# Shaping a helical minibinder against a bacterial thioredoxin family protein

The site on this bacterial thioredoxin family protein posed a mixed chemical problem. An exposed tryptophan and several aliphatic side chains lay among acidic and basic groups, so a binder had to cover nonpolar surface while accommodating the charges beside it.

Target sequence: MTSSQFVRAVVKDADFHEGVLKAPVPVLVVFRASWNGPCKQLAPVVEKIAEDFRTEVRVVSVDIDDCPETSHRYGVRSVPMAVAFEQGQKTGSHTGLTNRETLLRLMGLG

Starting 77-residue binder: QKPLSKEEKELLEKAKKLAEEMANSAKPDFYTYIEFTVTLKKIEEKGIELSEEDRKEFAKEKENAKEKFKKEQEKNQ

Predicted complex (target, then binder):
């Protein structure tokens, strides 16, 4: 996930505010770990959503090892965990491995 | 070497407790893992110098926890 064309990585906790909270479009945040199998399984689904909706939403990945304070703040109890943001506010979340349809519903896309 | 403040001692003791909790569990909790990682980051930010023994122990237990998570996920396929 370190070189995705469509998914933006938040590299450290300090980058979360600018990358997610200040974003001018709705944001799908995916909390993940590089060593986690379910996260690897979800990655192509997330990448495809990021590509398909690249003008409507921002898709952001947050690694719990790189961003432990952010992960703690948003109550991450397992990975993957998806959290929707709009205008700097959390609007919903989903914990665990999931599919395209669930993530689109989370984002109000449909 | 400066004496540690009460807060700094509590951080170090918290890191040791979380490391032990993960070590004693075959199925450690992700929340415990994240809290351990936050605690280690705070230790670093405050400039608390870990003993060589503690530094090795914390690094080992963090890696062991990752392997336990990986092993557990392989069982649950």
């Amino acid at each position: 996930m370190t070189s995705s064309q469509f998914v933006r990585a938040v590299v450290k906790d300090a980058d979360f505010h600018e990358g997610v909270l200040k974003a001018p479009v709705p944001v799908l945040v995916v909390f993940r770990a590089s060593w986690n199998g379910p996260c690897k399984q979800l990655a192509p689904v997330v990448e495809k959503i990021a590509e398909d909706f690249r003008t409507e939403v921002r898709v952001v990945s947050v690694d719990i090892d790189d961003c432990p304070e952010t992960s703690h703040r948003y109550g991450v109890r397992s990975v993957p965990m998806a959290v929707a943001f709009e205008q700097g506010q959390k609007t919903g979340s989903h914990t665990g491995l999931t599919n395209r349809e669930t993530l689109l519903r989370l984002m109000g896309l449909g | 070497q400066k004496p540690l403040s009460k807060e700094e001692k509590e951080l170090l003791e918290k890191a040791k407790k979380l490391a032990e909790e993960m070590a004693n569990s075959a199925k450690p909790d992700f929340y415990t893992y994240i809290e351990f990682t936050v605690t280690l980051k705070k230790i670093e930010e405050k400039g608390i110098e870990l003993s060589e023994e503690d530094r090795k122990e914390f690094a080992k237990e963090k890696e062991n926890a990752k392997e336990k998570f990986k092993k557990e996920q392989e069982k649950n396929q």

All structures, and every gain, loss or tie described here, were computed rather than measured. Each round applied one or two swaps to the best design so far, called the current lead. The starting binder met the target mainly through its helices 2 and 3.

## The patch around target I64 and D65

Round 1 combined Y33F and K62E, which, according to the structural model, greatly decreased binding. Binder Y33 had lain against target W35, I64 and D65 and hydrogen-bonded to D65, whereas phenylalanine, lacking the hydroxyl, kept only W35. Binder K62 had formed a salt bridge with the same aspartate, and glutamate put a like charge there instead. Leaving D65 without these partners probably contributed, although the swaps were not separated.

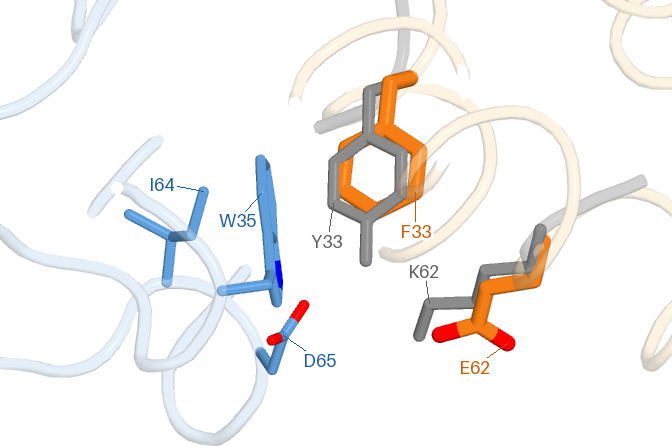
Y33F and K62E near target W35, I64 and D65, with old side chains in gray, new ones in orange and target residues in blue. Each close-up shows one of several predicted models, with close polar atoms joined by dashes; the text goes by what most predictions agree on, which may be fewer bonds.

After I34L and F69L in round 2, the binder was predicted to bind more loosely. In helix 2, leucine kept the contacts of I34 with target I64, S71 and V76 but lost H72. In helix 3, binder L69 still touched target W35, though without an aromatic ring. Either change in shape could have been responsible.

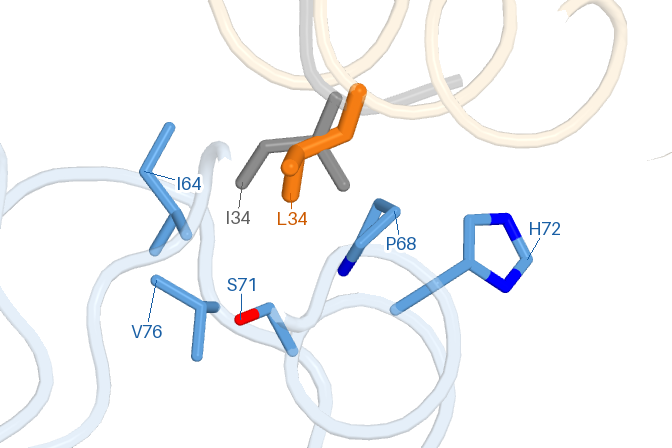
I34L among target I64, P68, S71, H72 and V76.

In round 3, Y33H with K41A was predicted to weaken binding severely. The variant could not be placed reliably on the target, so its contacts were unknown. The swaps shortened the ring that had reached target D65 and removed the lysine that had paired with target D13 and E69.

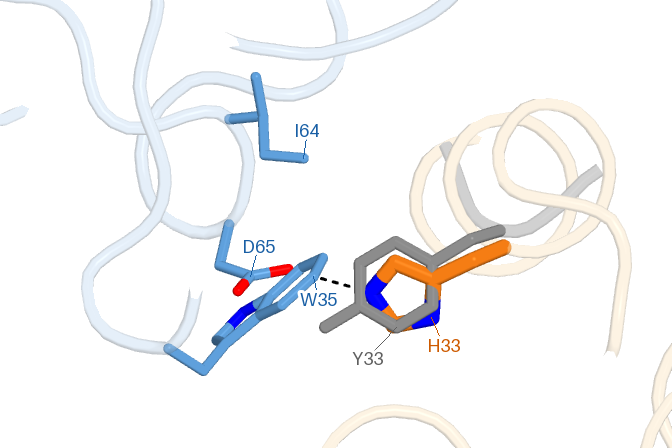
Y33H beside target W35, I64 and D65.

## The flanks of the central patch

Round 4 introduced F30E, and the current lead was expected to remain the better binder. Binder F30 had rested against target W35, I64, R77, S78 and V79. Glutamate kept W35 and S78 and hydrogen-bonded to N36 and the V79 backbone, while neighboring contacts rearranged, with binder Y31 leaving target H72. The new polar bonds apparently did not repay the cost of placing a charge on a partly nonpolar surface.

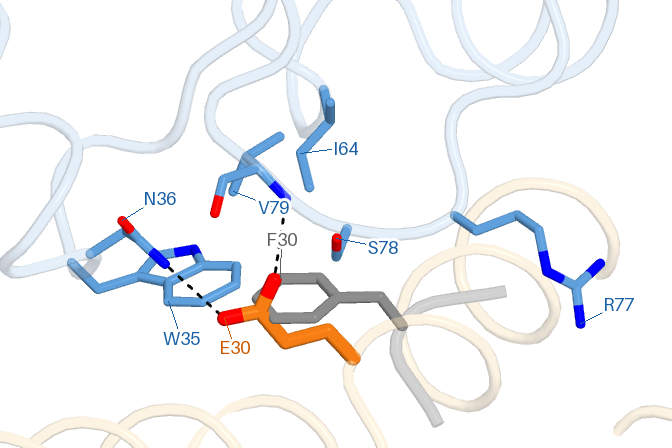
F30E with target W35, N36, I64, R77, S78 and V79.

In round 5, K41A and F69W together decreased binding in the model. Alanine gave up the salt bridges to target D13 and E69 and only grazed P68, while the new tryptophan met target W35 as phenylalanine had. The bridge from binder D29 to target R77 also disappeared. Lost charge pairing was a plausible cause, but the larger ring could not be excluded.

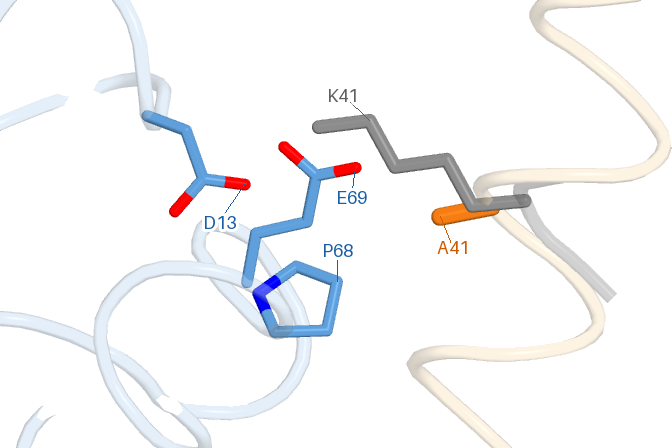
K41A facing target D13, P68 and E69.

With Y33K and K41Y in round 6, the binder was expected to bind far more loosely. No dependable arrangement of the complex emerged. Lysine might in principle have paired with target D65, but this helix 2 variant lacked both the ring beside target W35 and the positive charge beside D13 and E69.

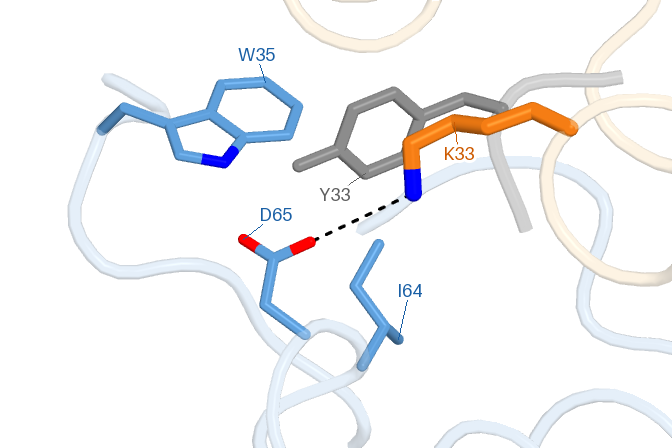
Y33K near target W35, I64 and D65.

Round 7 paired K62A with Q73I in helix 3, which weakened predicted binding sharply. Binder K62 had bridged to target D65, and Q73 had rested on target P38. The position of the variant was too uncertain to show what replaced these contacts, or which loss mattered more.

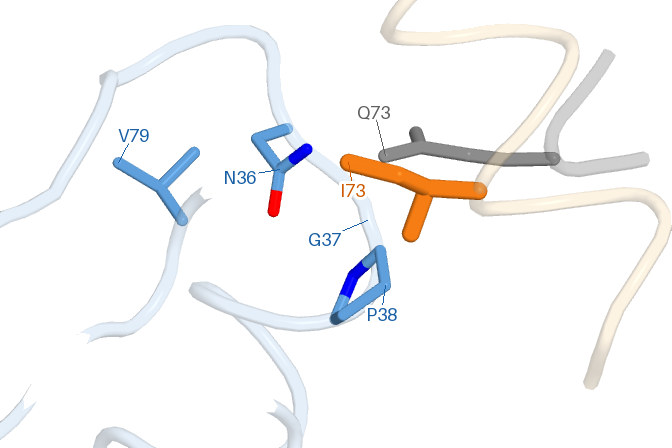
Q73I near target N36, G37, P38 and V79, with the variant overlaid on the earlier design's pose.

## The side facing target H72 and R77

With Y31N and I34L in round 8, the current lead was roughly matched in computed binding and stayed in place. Asparagine preserved the hydrogen bond from binder position 31 to target H72 but gave up the tyrosine's packing against H72 and R77. Binder L34 touched target I64, P68, S71 and H72, but not V76. The Y31 ring seemed dispensable, although opposing effects of the swaps could have cancelled.

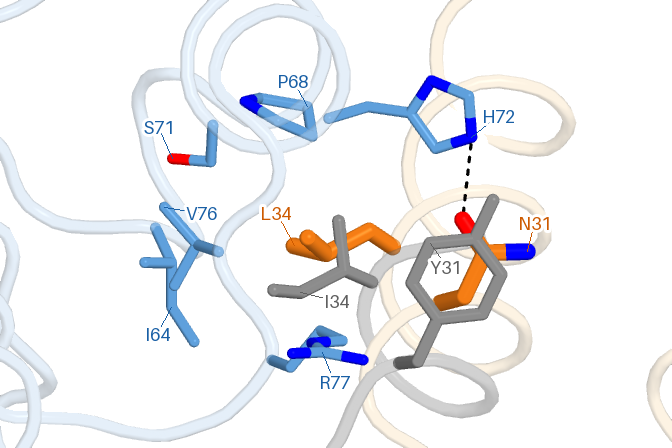
Y31N and I34L with target I64, P68, S71, H72, V76 and R77.

Round 9 tested Y31Q, which, according to the model, increased binding. Glutamine stayed against target R77 but no longer packed on or hydrogen-bonded to H72, and the salt bridge from binder D29 to R77 was lost. These losses did not explain the gain, though a slimmer, flexible side chain may have fitted this polar edge more easily. The Y31Q variant became the current lead.

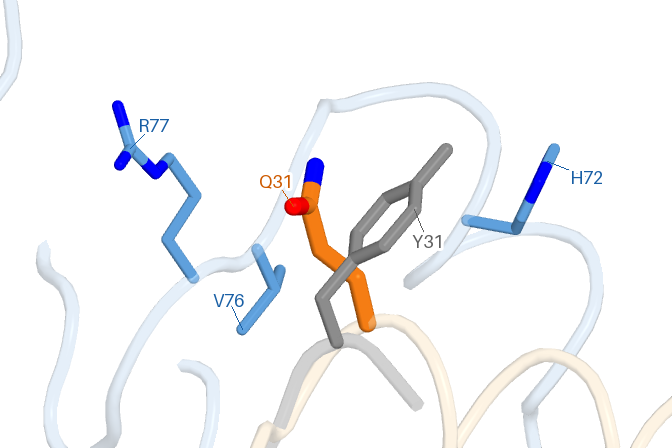
Y31Q beside target H72, V76 and R77.

## The acidic edge at target D13 and E69

After K41F in round 10, the binder was predicted to bind less tightly. Phenylalanine still lay on target P68 but could not form the lysine's salt bridges to D13 and E69, and binder Q31 gained a hydrogen bond to the backbone of target V76. Because this swap was made alone, it suggested that position 41 needed its charge as well as its packing, consistent with the earlier alanine and tyrosine variants.

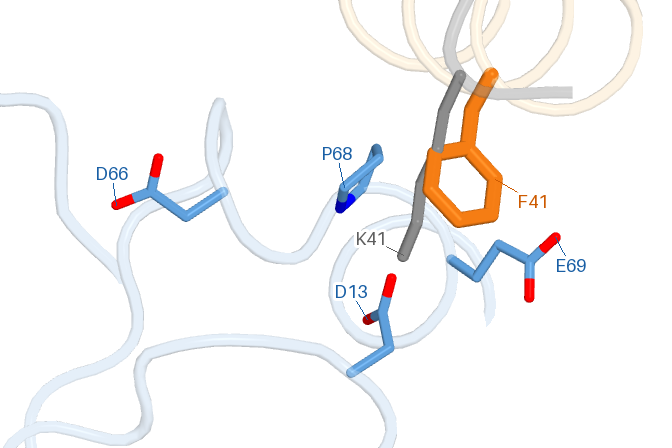
K41F facing target D13, D66, P68 and E69.

## Around target W35

In round 11, K66A in helix 3 was predicted to weaken binding. Alanine still touched target W35, while binder I34 lost target I64 and binder F30 gained target V76. The long aliphatic stem of lysine probably covered the indole ring better than a methyl group could.

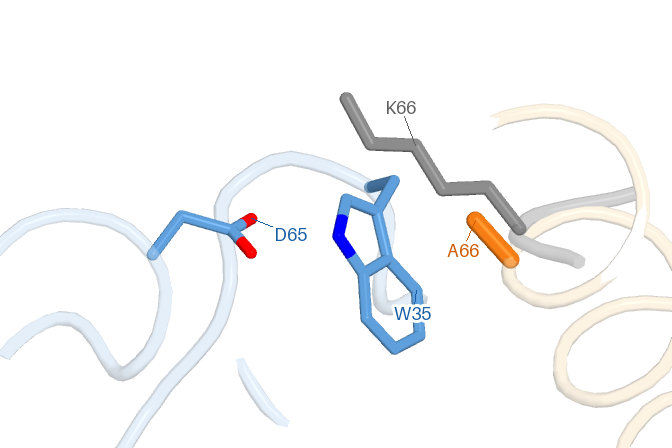
K66A near target W35 and D65.

Round 12 combined K66L and F69W, leaving the current lead by far the better binder in the prediction. Both original side chains had lain against target W35, and the variant had no trustworthy bound position. A branched residue and a larger ring may have crowded the tryptophan, but no contacts were available to confirm this.

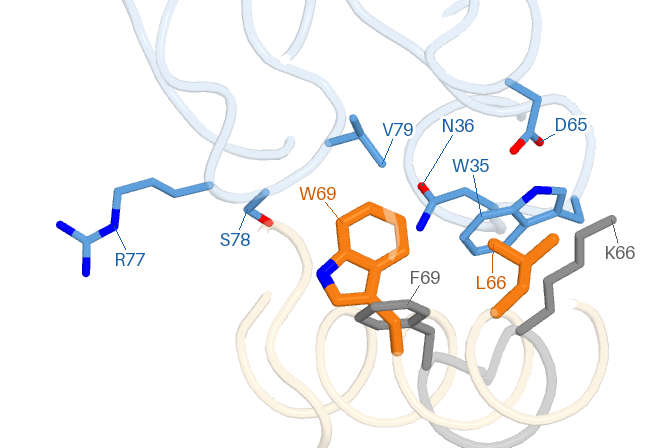
K66L and F69W near target W35, N36, D65, R77, S78 and V79, with the variant superimposed on the earlier design's pose.

In round 13, Y33R alone greatly decreased modelled binding. The complex was again too uncertain for contacts to be read. Arginine offered a charge complementary to target D65, yet it fared poorly, as had the variants carrying phenylalanine, histidine or lysine here. Tyrosine probably suited the position by combining a ring for target W35 and I64 with a hydroxyl that reached D65.

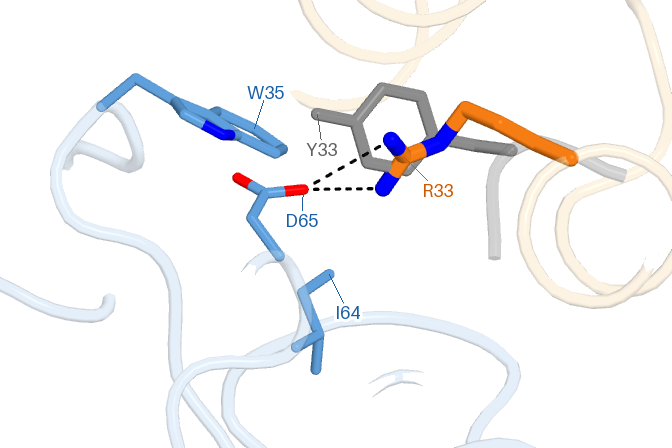
Y33R beside target W35, I64 and D65.

After F30W and F69N in round 14, the binder was expected to bind much more loosely. Binder W30 touched the same target residues as F30, and binder N69 kept target W35 while adding a hydrogen bond to N36. Elsewhere, binder I34 lost target I64 and binder K41 lost its bridge to target E69. Extra bulk at position 30 may have shifted helix 2, or the missing ring at 69 may have left W35 poorly covered.

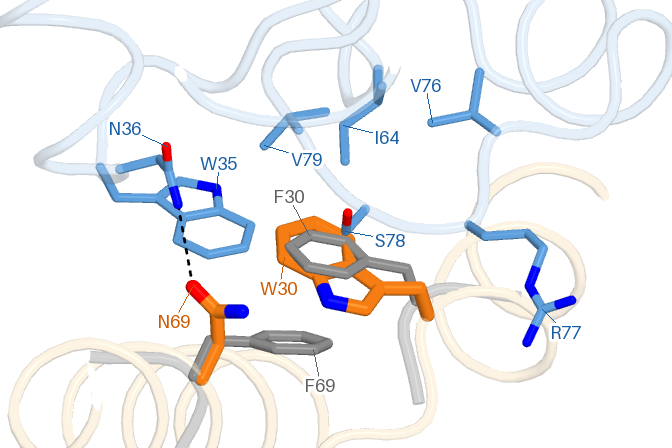
F30W and F69N with target W35, N36, I64, V76, R77, S78 and V79.

## Along binder helices 1 and 2

Round 15 combined F30M and E35L, which improved predicted binding. Methionine retained target I64, R77 and S78 but released W35 and V79. Binder E35 had made no stable contact with the target, whereas leucine packed against H72, which Y31Q had left. This added nonpolar contact and the flexibility of methionine were both plausible contributors, and neither was tested alone. Both swaps were carried into the current lead.

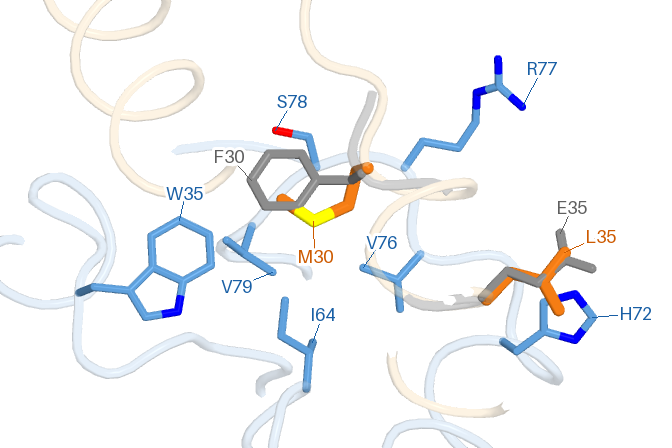
F30M and E35L with target W35, I64, H72, V76, R77, S78 and V79.

With E20D and T32K in round 16, the current lead was approximately matched in expected binding and was retained. Neither position 20 in helix 1 nor position 32 in helix 2 had a persistent target contact before or after, which probably explained the tolerance. A hydrogen bond from binder Q73 to target N36 was lost without evident cost.

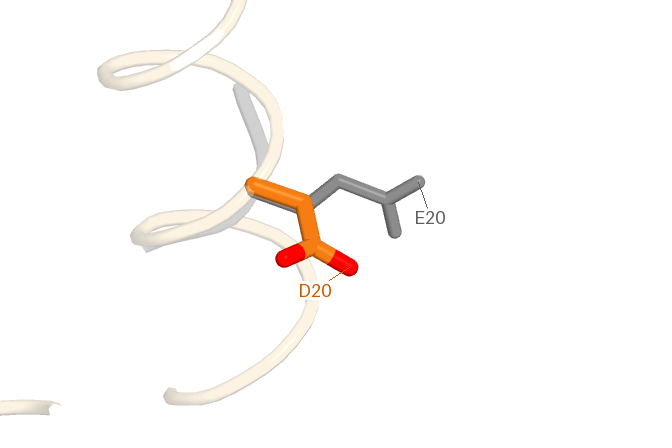
E20D, with no target residue close enough to be drawn.

## The resulting interface

The best design overall came from round 15 and carried F30M, Y31Q and E35L. It was predicted to bind far better than the starting design, with a confidently modelled interface.

Final binder sequence: QKPLSKEEKELLEKAKKLAEEMANSAKPDMQTYILFTVTLKKIEEKGIELSEEDRKEFAKEKENAKEKFKKEQEKNQ

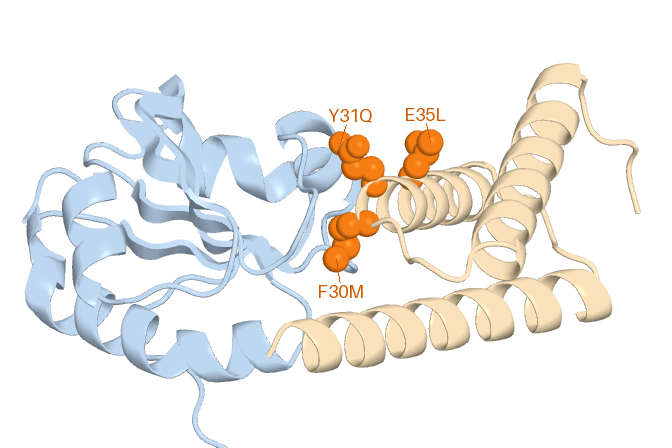
The whole final complex, with the target in pale blue, the binder in pale orange and side chains that differ from the start as orange spheres.

The predictions favored a tyrosine at binder position 33, spanning target W35, I64 and D65, and an aliphatic residue at 34 against target I64 and its neighbors. They favored positive charges facing the target's acids, with binder K41 near D13 and E69 and, on evidence from paired swaps only, binder K62 at D65. Target W35 was best covered by the long stem of binder K66 and, less certainly, the ring of binder F69. Toward target H72 and R77, the preferred combination was glutamine at binder position 31, with methionine at 30 and leucine at 35.

The predictions argued against replacing binder Y33, removing or reversing the interface lysines' charges, placing an acid at position 30, and trimming or enlarging the side chains around target W35. Added hydrogen bonds did not rescue variants that disturbed this packing and charge pairing.